# Reviewing substitutions in a minibinder against flavodoxin

A tryptophan stands out at this site on a Bacillaceae flavodoxin, set in a loop with acidic neighbours. Nearby lie a second loop bearing methionine and threonine, several other aromatic rings and a helix lined with glutamates.

Target sequence: MSKILIIYTSMTGNTELMAEAMEAHLNRKNHEVTMKNFEFDPFDIKELMDYDAALVGTYTWDDGEIPYEVEDFYDELDEVDLTGKPCGVFGSADSFYDCYGGAVDLMAMRLFQAGATKQAKRLKVDLEPSDEDIRKCEQMADEICAMLVEKAAS

Starting binder, 87 residues: GESERAKEIDEAVVQVKVLRAAMKQKVRDAKEEIRANKSLSPEEQEEEIAKASREHVKDFMAKKKAILGRYGFDRADYSRFYAKFRQ

Co-folded model of the target and the binder:
Amino acid sequence: MSKILIIYTSMTGNTELMAEAMEAHLNRKNHEVTMKNFEFDPFDIKELMDYDAALVGTYTWDDGEIPYEVEDFYDELDEVDLTGKPCGVFGSADSFYDCYGGAVDLMAMRLFQAGATKQAKRLKVDLEPSDEDIRKCEQMADEICAMLVEKAAS
Amino acid sequence: GESERAKEIDEAVVQVKVLRAAMKQKVRDAKEEIRANKSLSPEEQEEEIAKASREHVKDFMAKKKAILGRYGFDRADYSRFYAKFRQ
Repeated sequence: MSKILIIYTSMTGNTELMAEAMEAHLNRKNHEVTMKNFEFDPFDIKELMDYDAALVGTYTWDDGEIPYEVEDFYDELDEVDLTGKPCGVFGSADSFYDCYGGAVDLMAMRLFQAGATKQAKRLKVDLEPSDEDIRKCEQMADEICAMLVEKAAS
Repeated sequence: GESERAKEIDEAVVQVKVLRAAMKQKVRDAKEEIRANKSLSPEEQEEEIAKASREHVKDFMAKKKAILGRYGFDRADYSRFYAKFRQ
């Protein structure tokens, strides 16, 4: 059984809905899932090393930057080596704004810089996730599981 | 009880919706003011807008956290809060 972290933040609940869909899907597949919320759960960056994989959820607002409550996590990734750790980044945004899903891109690049070179395809949704978007959340979870199986076989 | 927790979630939803509307108005007002400032280049205007938006969102998120913190919500309560918030 793989130990998977889902850590996220949500302004209005759209990113949380995505995280909940991934959690439910992974639980049905009998993985050990830990859910953390950047907004109110303390998180030491070294805890990442306790998980086989990580799914990181961040909304994007107007400026395309990392949310304030995620900045410590983003900056502290220098303190860990994520080589060989499957990761995925997801979140909701508003396509009305020019920087659609920019925080997802910034976080994915940051995780790459920290050694996580095997990543699920980034998942950005416009506002409230549709039923198709929820299926994509489940697909992202499946991509992570496939990477874990591949890693174990090597 | 459960009835009391449901009332608290409803109260929190109302309070946070009011805060969010105020934050959105502050961002709109800042964008209007900055775009009217012709002493700034278009690039400088974009930078100032981004800074103002980030500060207002930060303020909103801090106030939301404070409101929700007063109720002592656990993860299940937050899920219920967001479900109602989206309605």

The binder's first two helices met the target around Trp61 and the Ser10 to Gly13 loop, while its third ran from that loop toward target Glu20 and Glu23. All structures and outcomes here were computed, and none was checked by experiment. Each step was made on, and compared with, the best design up to that point, called the parent sequence.

## Step 1: K65E

Binder Lys65, in helix 2, donated a hydrogen bond to the backbone of target Glu39. With glutamate in its place, the design underperformed in silico and was set aside. The variant could not be placed reliably on the target. Glutamate cannot donate that bond, and it was probably repelled by the acidic side chain of Glu39.

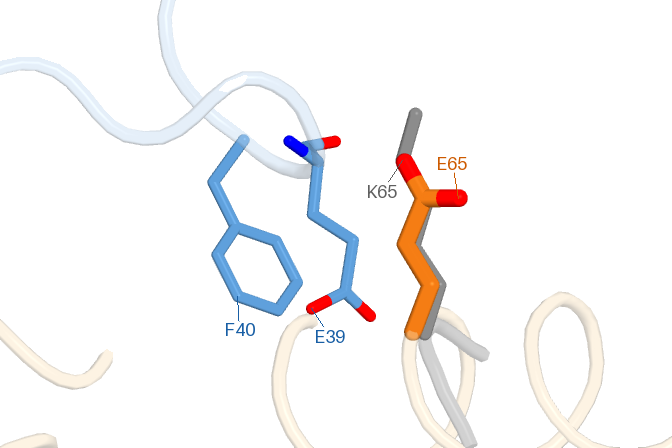
K65E beside target Glu39 and Phe40, with the old side chain in gray, the new one in orange and target residues in blue. Only one of the repeated predictions is pictured each time, with dashes for its possible hydrogen bonds; the discussion ignores those that don't recur across predictions.

## Step 2: K31V and R54E

Binder Lys31 in helix 1 and Arg54 in helix 2 formed salt bridges with target Asp62 and Asp63, respectively. Substituting both was predicted to be very damaging, and the parent sequence stood. No dependable binding arrangement emerged. Removing one positive charge and reversing another likely suited this acidic loop poorly, though the two effects could not be separated.

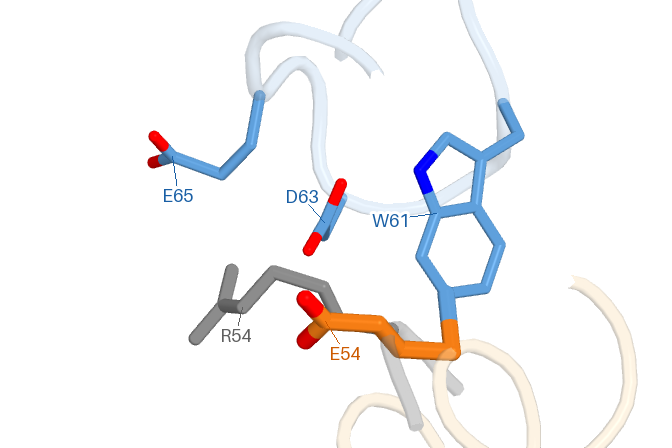
R54E with target Trp61, Asp63 and Glu65.

## Step 3: R28E and A62K

Neither binder Arg28 in helix 1 nor Ala62 in helix 2 touched the target consistently. The predicted effect of changing them was positive, and both substitutions were carried forward.

The new Lys62 lay against target Tyr68, while binder Glu28 made no lasting contact. Binder Lys65 also gained packing against target Phe40, and binder Ser53 lost its packing against target Asp62. Lysine's long chain can cover an aromatic ring beyond alanine's reach, which may have helped, but neither substitution was tested alone.

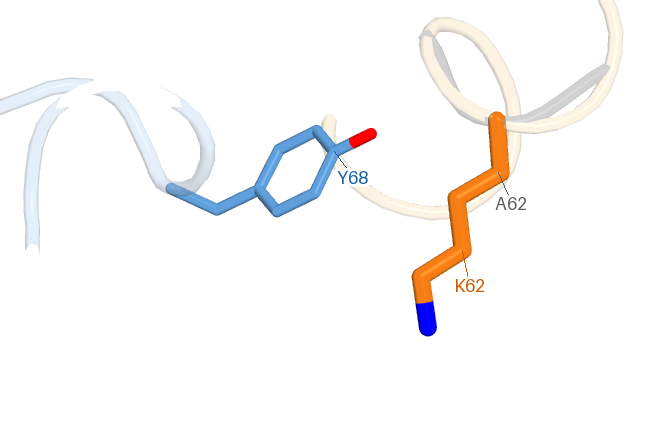
A62K next to target Tyr68.

## Step 4: Y82Q

In helix 3, binder Tyr82 hydrogen-bonded to the backbone of target Ser10 and rested against Thr12, Gly13 and Glu16. The glutamine variant underperformed badly in silico and was dropped. Its position on the target was uncertain. Glutamine can form hydrogen bonds, but it presumably lacked the reach and broad, flat surface that fitted tyrosine to this loop.

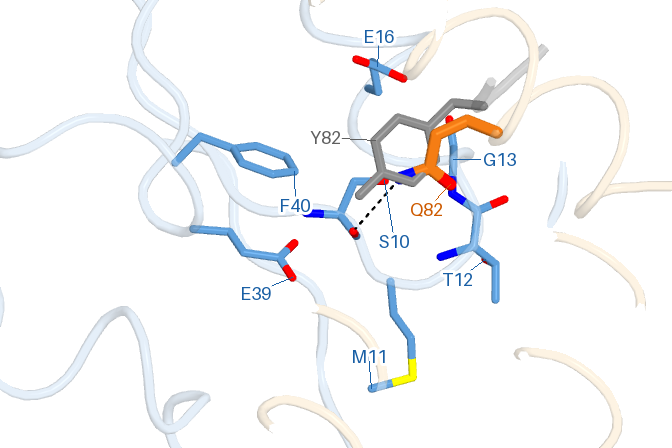
Y82Q among target Ser10, Thr12, Gly13 and Glu16.

## Step 5: K64V and R75M

Binder Lys64, in helix 2, hydrogen-bonded to the backbone of target Ser10 and Met11 and formed a salt bridge with Glu39. Binder Arg75, in helix 3, paired with target Glu23 and leaned on Met35. Together the substitutions were predicted to be highly harmful, so neither was kept. No trustworthy complex resulted. The loss of both salt bridges and the backbone bonds was a plausible cause, with each position's share unknown.

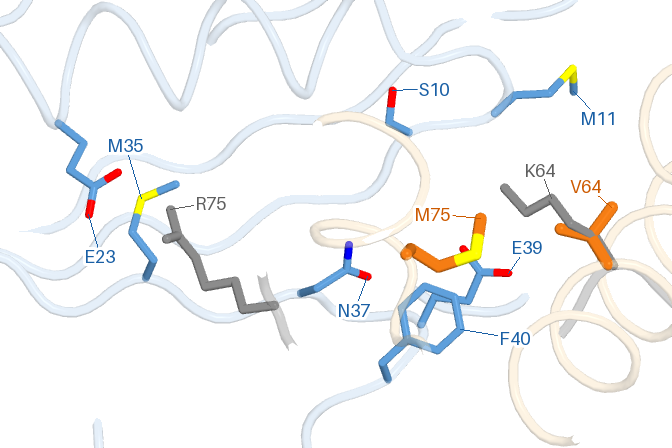
K64V and R75M with target Ser10, Met11, Glu23, Met35 and Glu39.

## Step 6: R20E and S53E

Binder Arg20 in helix 1 lay against target Thr12, while binder Ser53 in helix 2 only grazed target Trp61 and Asp62. Placing glutamate at both positions had a strongly negative predicted effect, leaving the parent sequence unchanged.

Binder Glu20 scarcely reached Thr12, and binder Glu53 pressed against the like-charged Asp62. Also lost were the salt bridge from binder Lys31 to Asp62 and the contact of binder Met61 with target Tyr68. Repulsion at the acidic loop probably contributed, as reduced packing at position 20 may have.

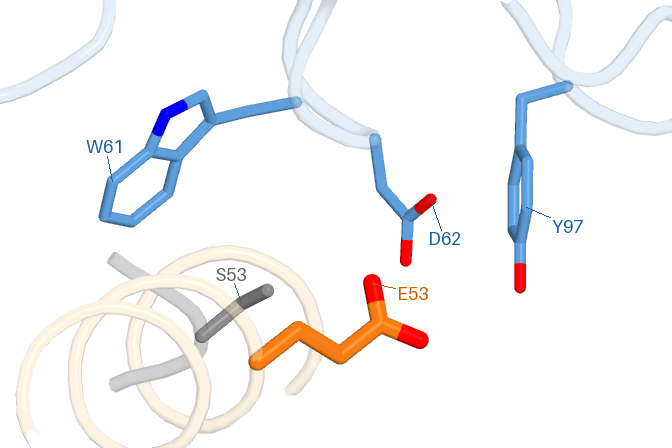
S53E near target Trp61, Asp62 and Tyr97.

## Step 7: V57T and Y82F

Binder Val57, in helix 2, sat against target Trp61, and binder Tyr82 lay along the target's Ser10 loop, bonded to its backbone. These substitutions were predicted to be severely damaging and were discarded. The modelling did not settle on a convincing complex. Threonine put a hydroxyl into a nonpolar contact, while phenylalanine removed the hydroxyl that bonded to Ser10. Either change, or both, could have been responsible.

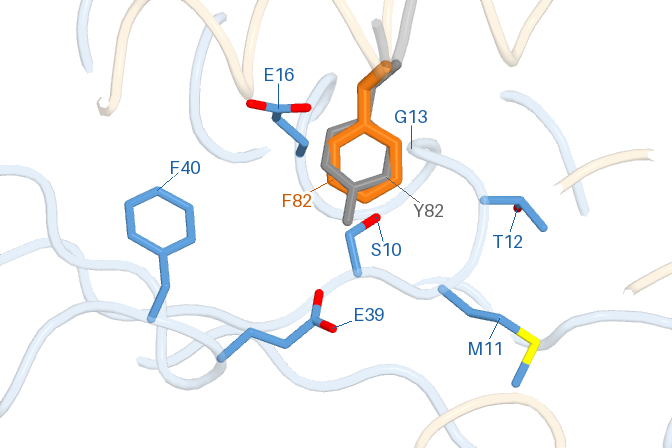
Y82F alongside target Ser10, Thr12, Gly13 and Glu16.

## Step 8: R20S and M61F

Binder Arg20 touched target Thr12, and binder Met61 in helix 2 nestled among target Met11, Tyr59 and Tyr68. In silico, the double variant underperformed by a wide margin and went no further. It had no reliable placement. A rigid ring may have fitted poorly where flexible methionine had been, and serine may have been too short for Thr12, but neither effect was isolated.

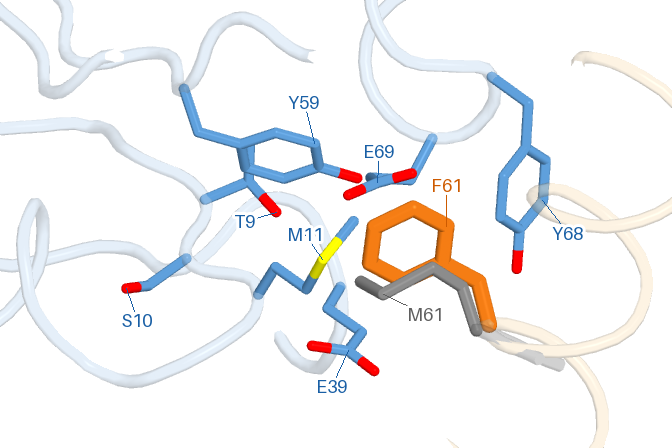
M61F amid target Met11, Tyr59 and Tyr68.

## Step 9: S53R

Binder Ser53, in light contact with target Trp61 and Asp62, became arginine. The predicted effect was sharply negative, so serine stayed. No clear binding mode was obtained, even though a positive charge might seem suited to the acidic loop. Together with step 6, this suggested that the position had little room for a long side chain of either charge.

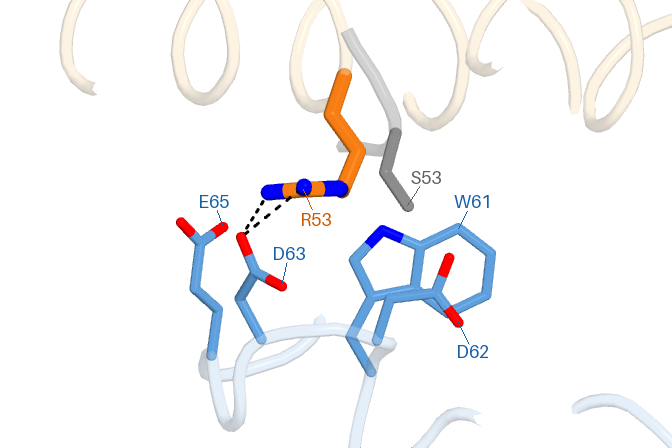
S53R with target Trp61, Asp62, Asp63 and Glu65.

## Step 10: R86Y

Arg86, in the binder's C-terminal tail, hydrogen-bonded to the backbone of target Gly13 and lay against Leu17. Tyrosine here was predicted to be very harmful and was not retained. The complex was too uncertain to assign contacts. A stiff, neutral ring probably could not replace arginine's flexible reach and positive charge on this acidic surface.

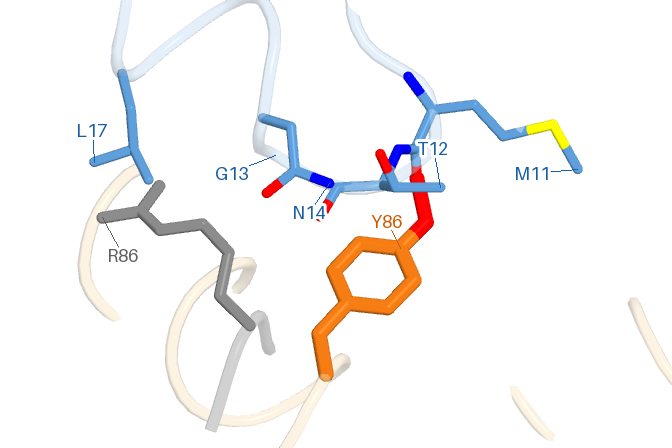
R86Y near target Gly13, Asn14 and Leu17.

## Step 11: K64A

Alanine replaced binder Lys64, which had linked the backbone of target Ser10 and Met11 to the side chain of Glu39. The variant greatly underperformed the parent sequence in silico and was rejected. It found no dependable position on the target. This single substitution showed that Lys64 mattered to the prediction in its own right, most likely through its charged amino group.

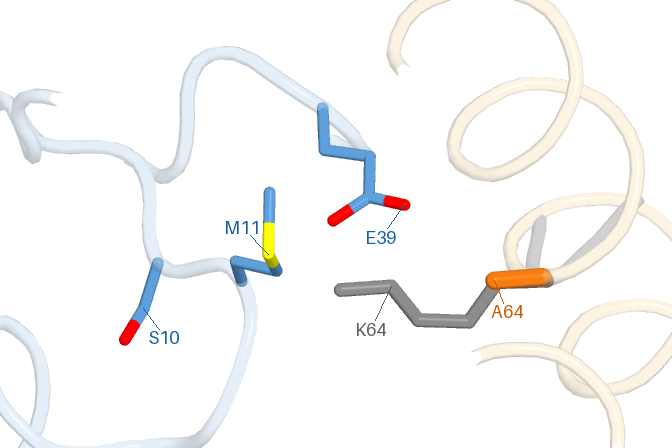
K64A facing target Ser10, Met11 and Glu39.

## Step 12: K64I and Y78I

Binder Lys64 engaged target Ser10, Met11 and Glu39, while binder Tyr78 in helix 3 rested on target Phe40. Isoleucine at both positions was predicted to be heavily damaging, and the parent sequence was kept. No credible complex was available to inspect. Given step 11, losing the lysine could have been enough, so the result said little about position 78.

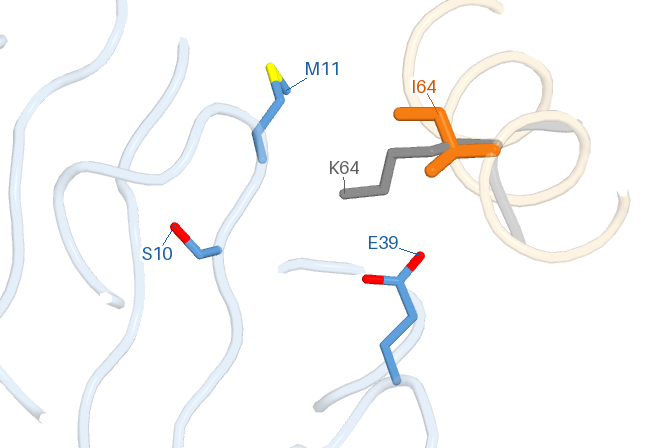
K64I with target Ser10, Met11 and Glu39.

## Step 13: Y78V

This time binder Tyr78, the neighbour of target Phe40, was changed alone. Valine was predicted to be advantageous and joined the parent sequence. It made no persistent target contact in this model, so the contacts did not explain the gain. An aromatic ring was evidently not required here.

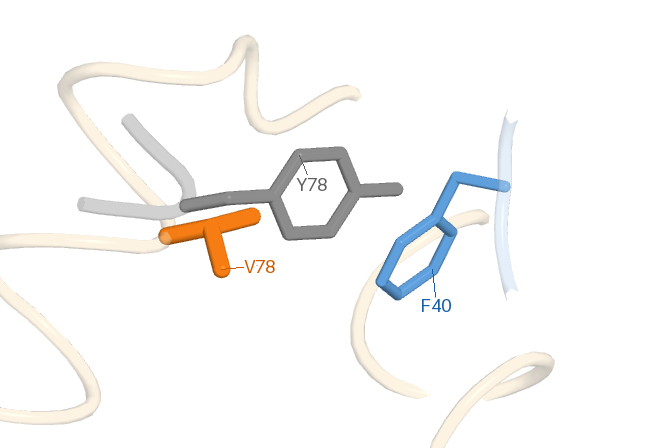
Y78V beside target Phe40.

## Step 14: S79K

Binder Ser79, in helix 3, hydrogen-bonded to target Glu20. Exchanging it for lysine had a large negative predicted effect, and the substitution was dropped. Lys79 lay against Glu20 without a hydrogen bond or salt bridge, and binder Tyr82 lost packing against target Ser10. Lysine was perhaps too long to pair with so close a carboxylate and disturbed the seating of the helix.

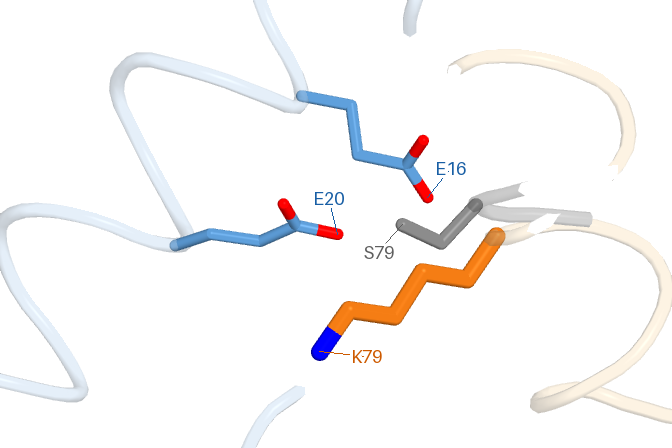
S79K near target Glu16 and Glu20.

## Step 15: K64H

Histidine took the place of binder Lys64, the partner of target Glu39 and the Ser10 and Met11 backbone. The change was predicted to be severely harmful, so lysine remained. The variant's binding geometry was unresolved. Histidine is polar, but it is shorter and mostly uncharged. Like valine, alanine and isoleucine, it probably could not bring a positive charge between these partners.

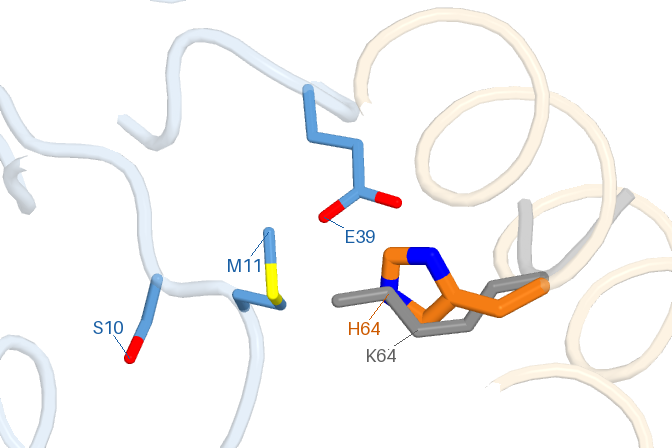
K64H opposite target Ser10, Met11 and Glu39.

## Step 16: R20F

Binder Arg20, which rested on target Thr12 without forming a salt bridge, was changed to phenylalanine. This variant outperformed the parent sequence in silico and replaced it. Phe20 kept the Thr12 contact and also reached target Met11 and Trp61. A hydrophobic ring likely matched this largely nonpolar patch better than a charged or small polar side chain.

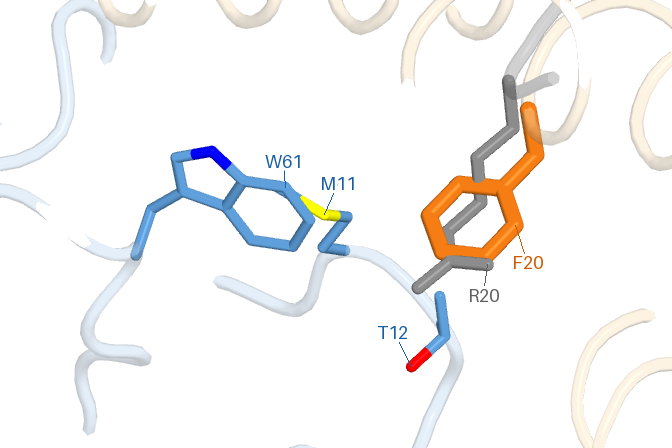
R20F with target Met11, Thr12 and Trp61.

## Step 17: V57W and R86Y

Binder Val57 sat against target Trp61. Binder Arg86 still touched target Leu17 and by now formed a salt bridge with Glu128. The predicted effect of the two substitutions was strongly negative, and neither was adopted. No reliable complex was modelled. R86Y had been very damaging alone in step 10 and might account for the result, although the bulky tryptophan may also have crowded Trp61.

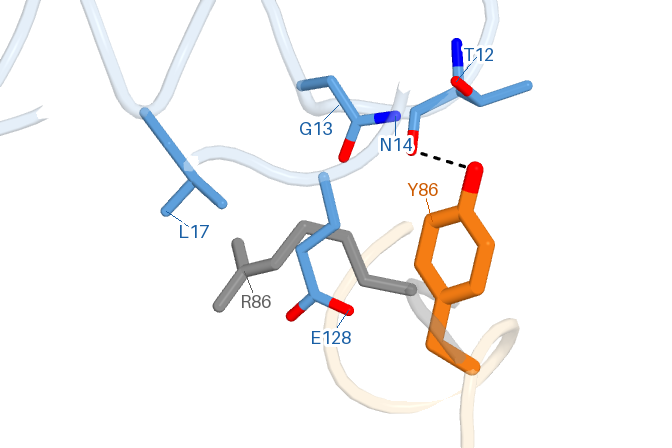
R86Y near target Gly13, Leu17 and Glu128.

## The resulting design

The best design came from step 16 and carried R20F, R28E, A62K and Y78V. It far outperformed the starting binder in silico, and its interface was predicted with confidence.

Final sequence: GESERAKEIDEAVVQVKVLFAAMKQKVEDAKEEIRANKSLSPEEQEEEIAKASREHVKDFMKKKKAILGRYGFDRADVSRFYAKFRQ

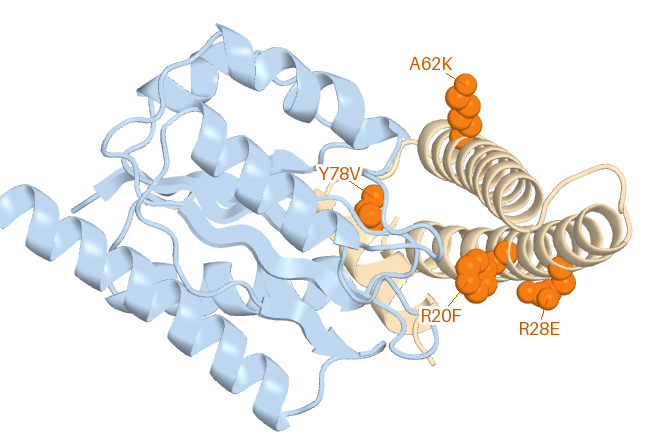
The final complex, with the target in pale blue, the binder in pale orange and the side chains that differ from the start as orange spheres.

In this model, binder Val78 did touch target Phe40, as did binder Lys65 and Leu68. Binder Arg54, initially paired with target Asp63, instead formed a salt bridge with Glu71 and a hydrogen bond to the backbone of Ile66.

## What this target wants from a binder

The predictions favored a close polar fit to the target's Ser10 to Gly13 loop, with lysine at binder position 64 and tyrosine at 82 both bonding to its backbone. Around target Met11 and Trp61 they favored nonpolar packing, most clearly from binder Phe20. Binder Val57 and Met61 shared that patch, but were changed only in paired substitutions.

At the acidic margins, single substitutions supported keeping binder Lys65 and Arg86. The case for binder Lys31, Arg54 and Arg75 rested on paired changes, as did that for Lys62 against target Tyr68. Small side chains were preferred elsewhere on the binder: serine at 53 and 79, and valine over tyrosine at 78.

The predictions argued against placing glutamate near target Glu39 or Asp62, and against giving up the backbone bonds of binder Lys64 or Tyr82. They also disfavored long basic residues in place of the two serines, even with an acidic partner close by. Positive charge appeared useful only where the side chain carrying it also fitted.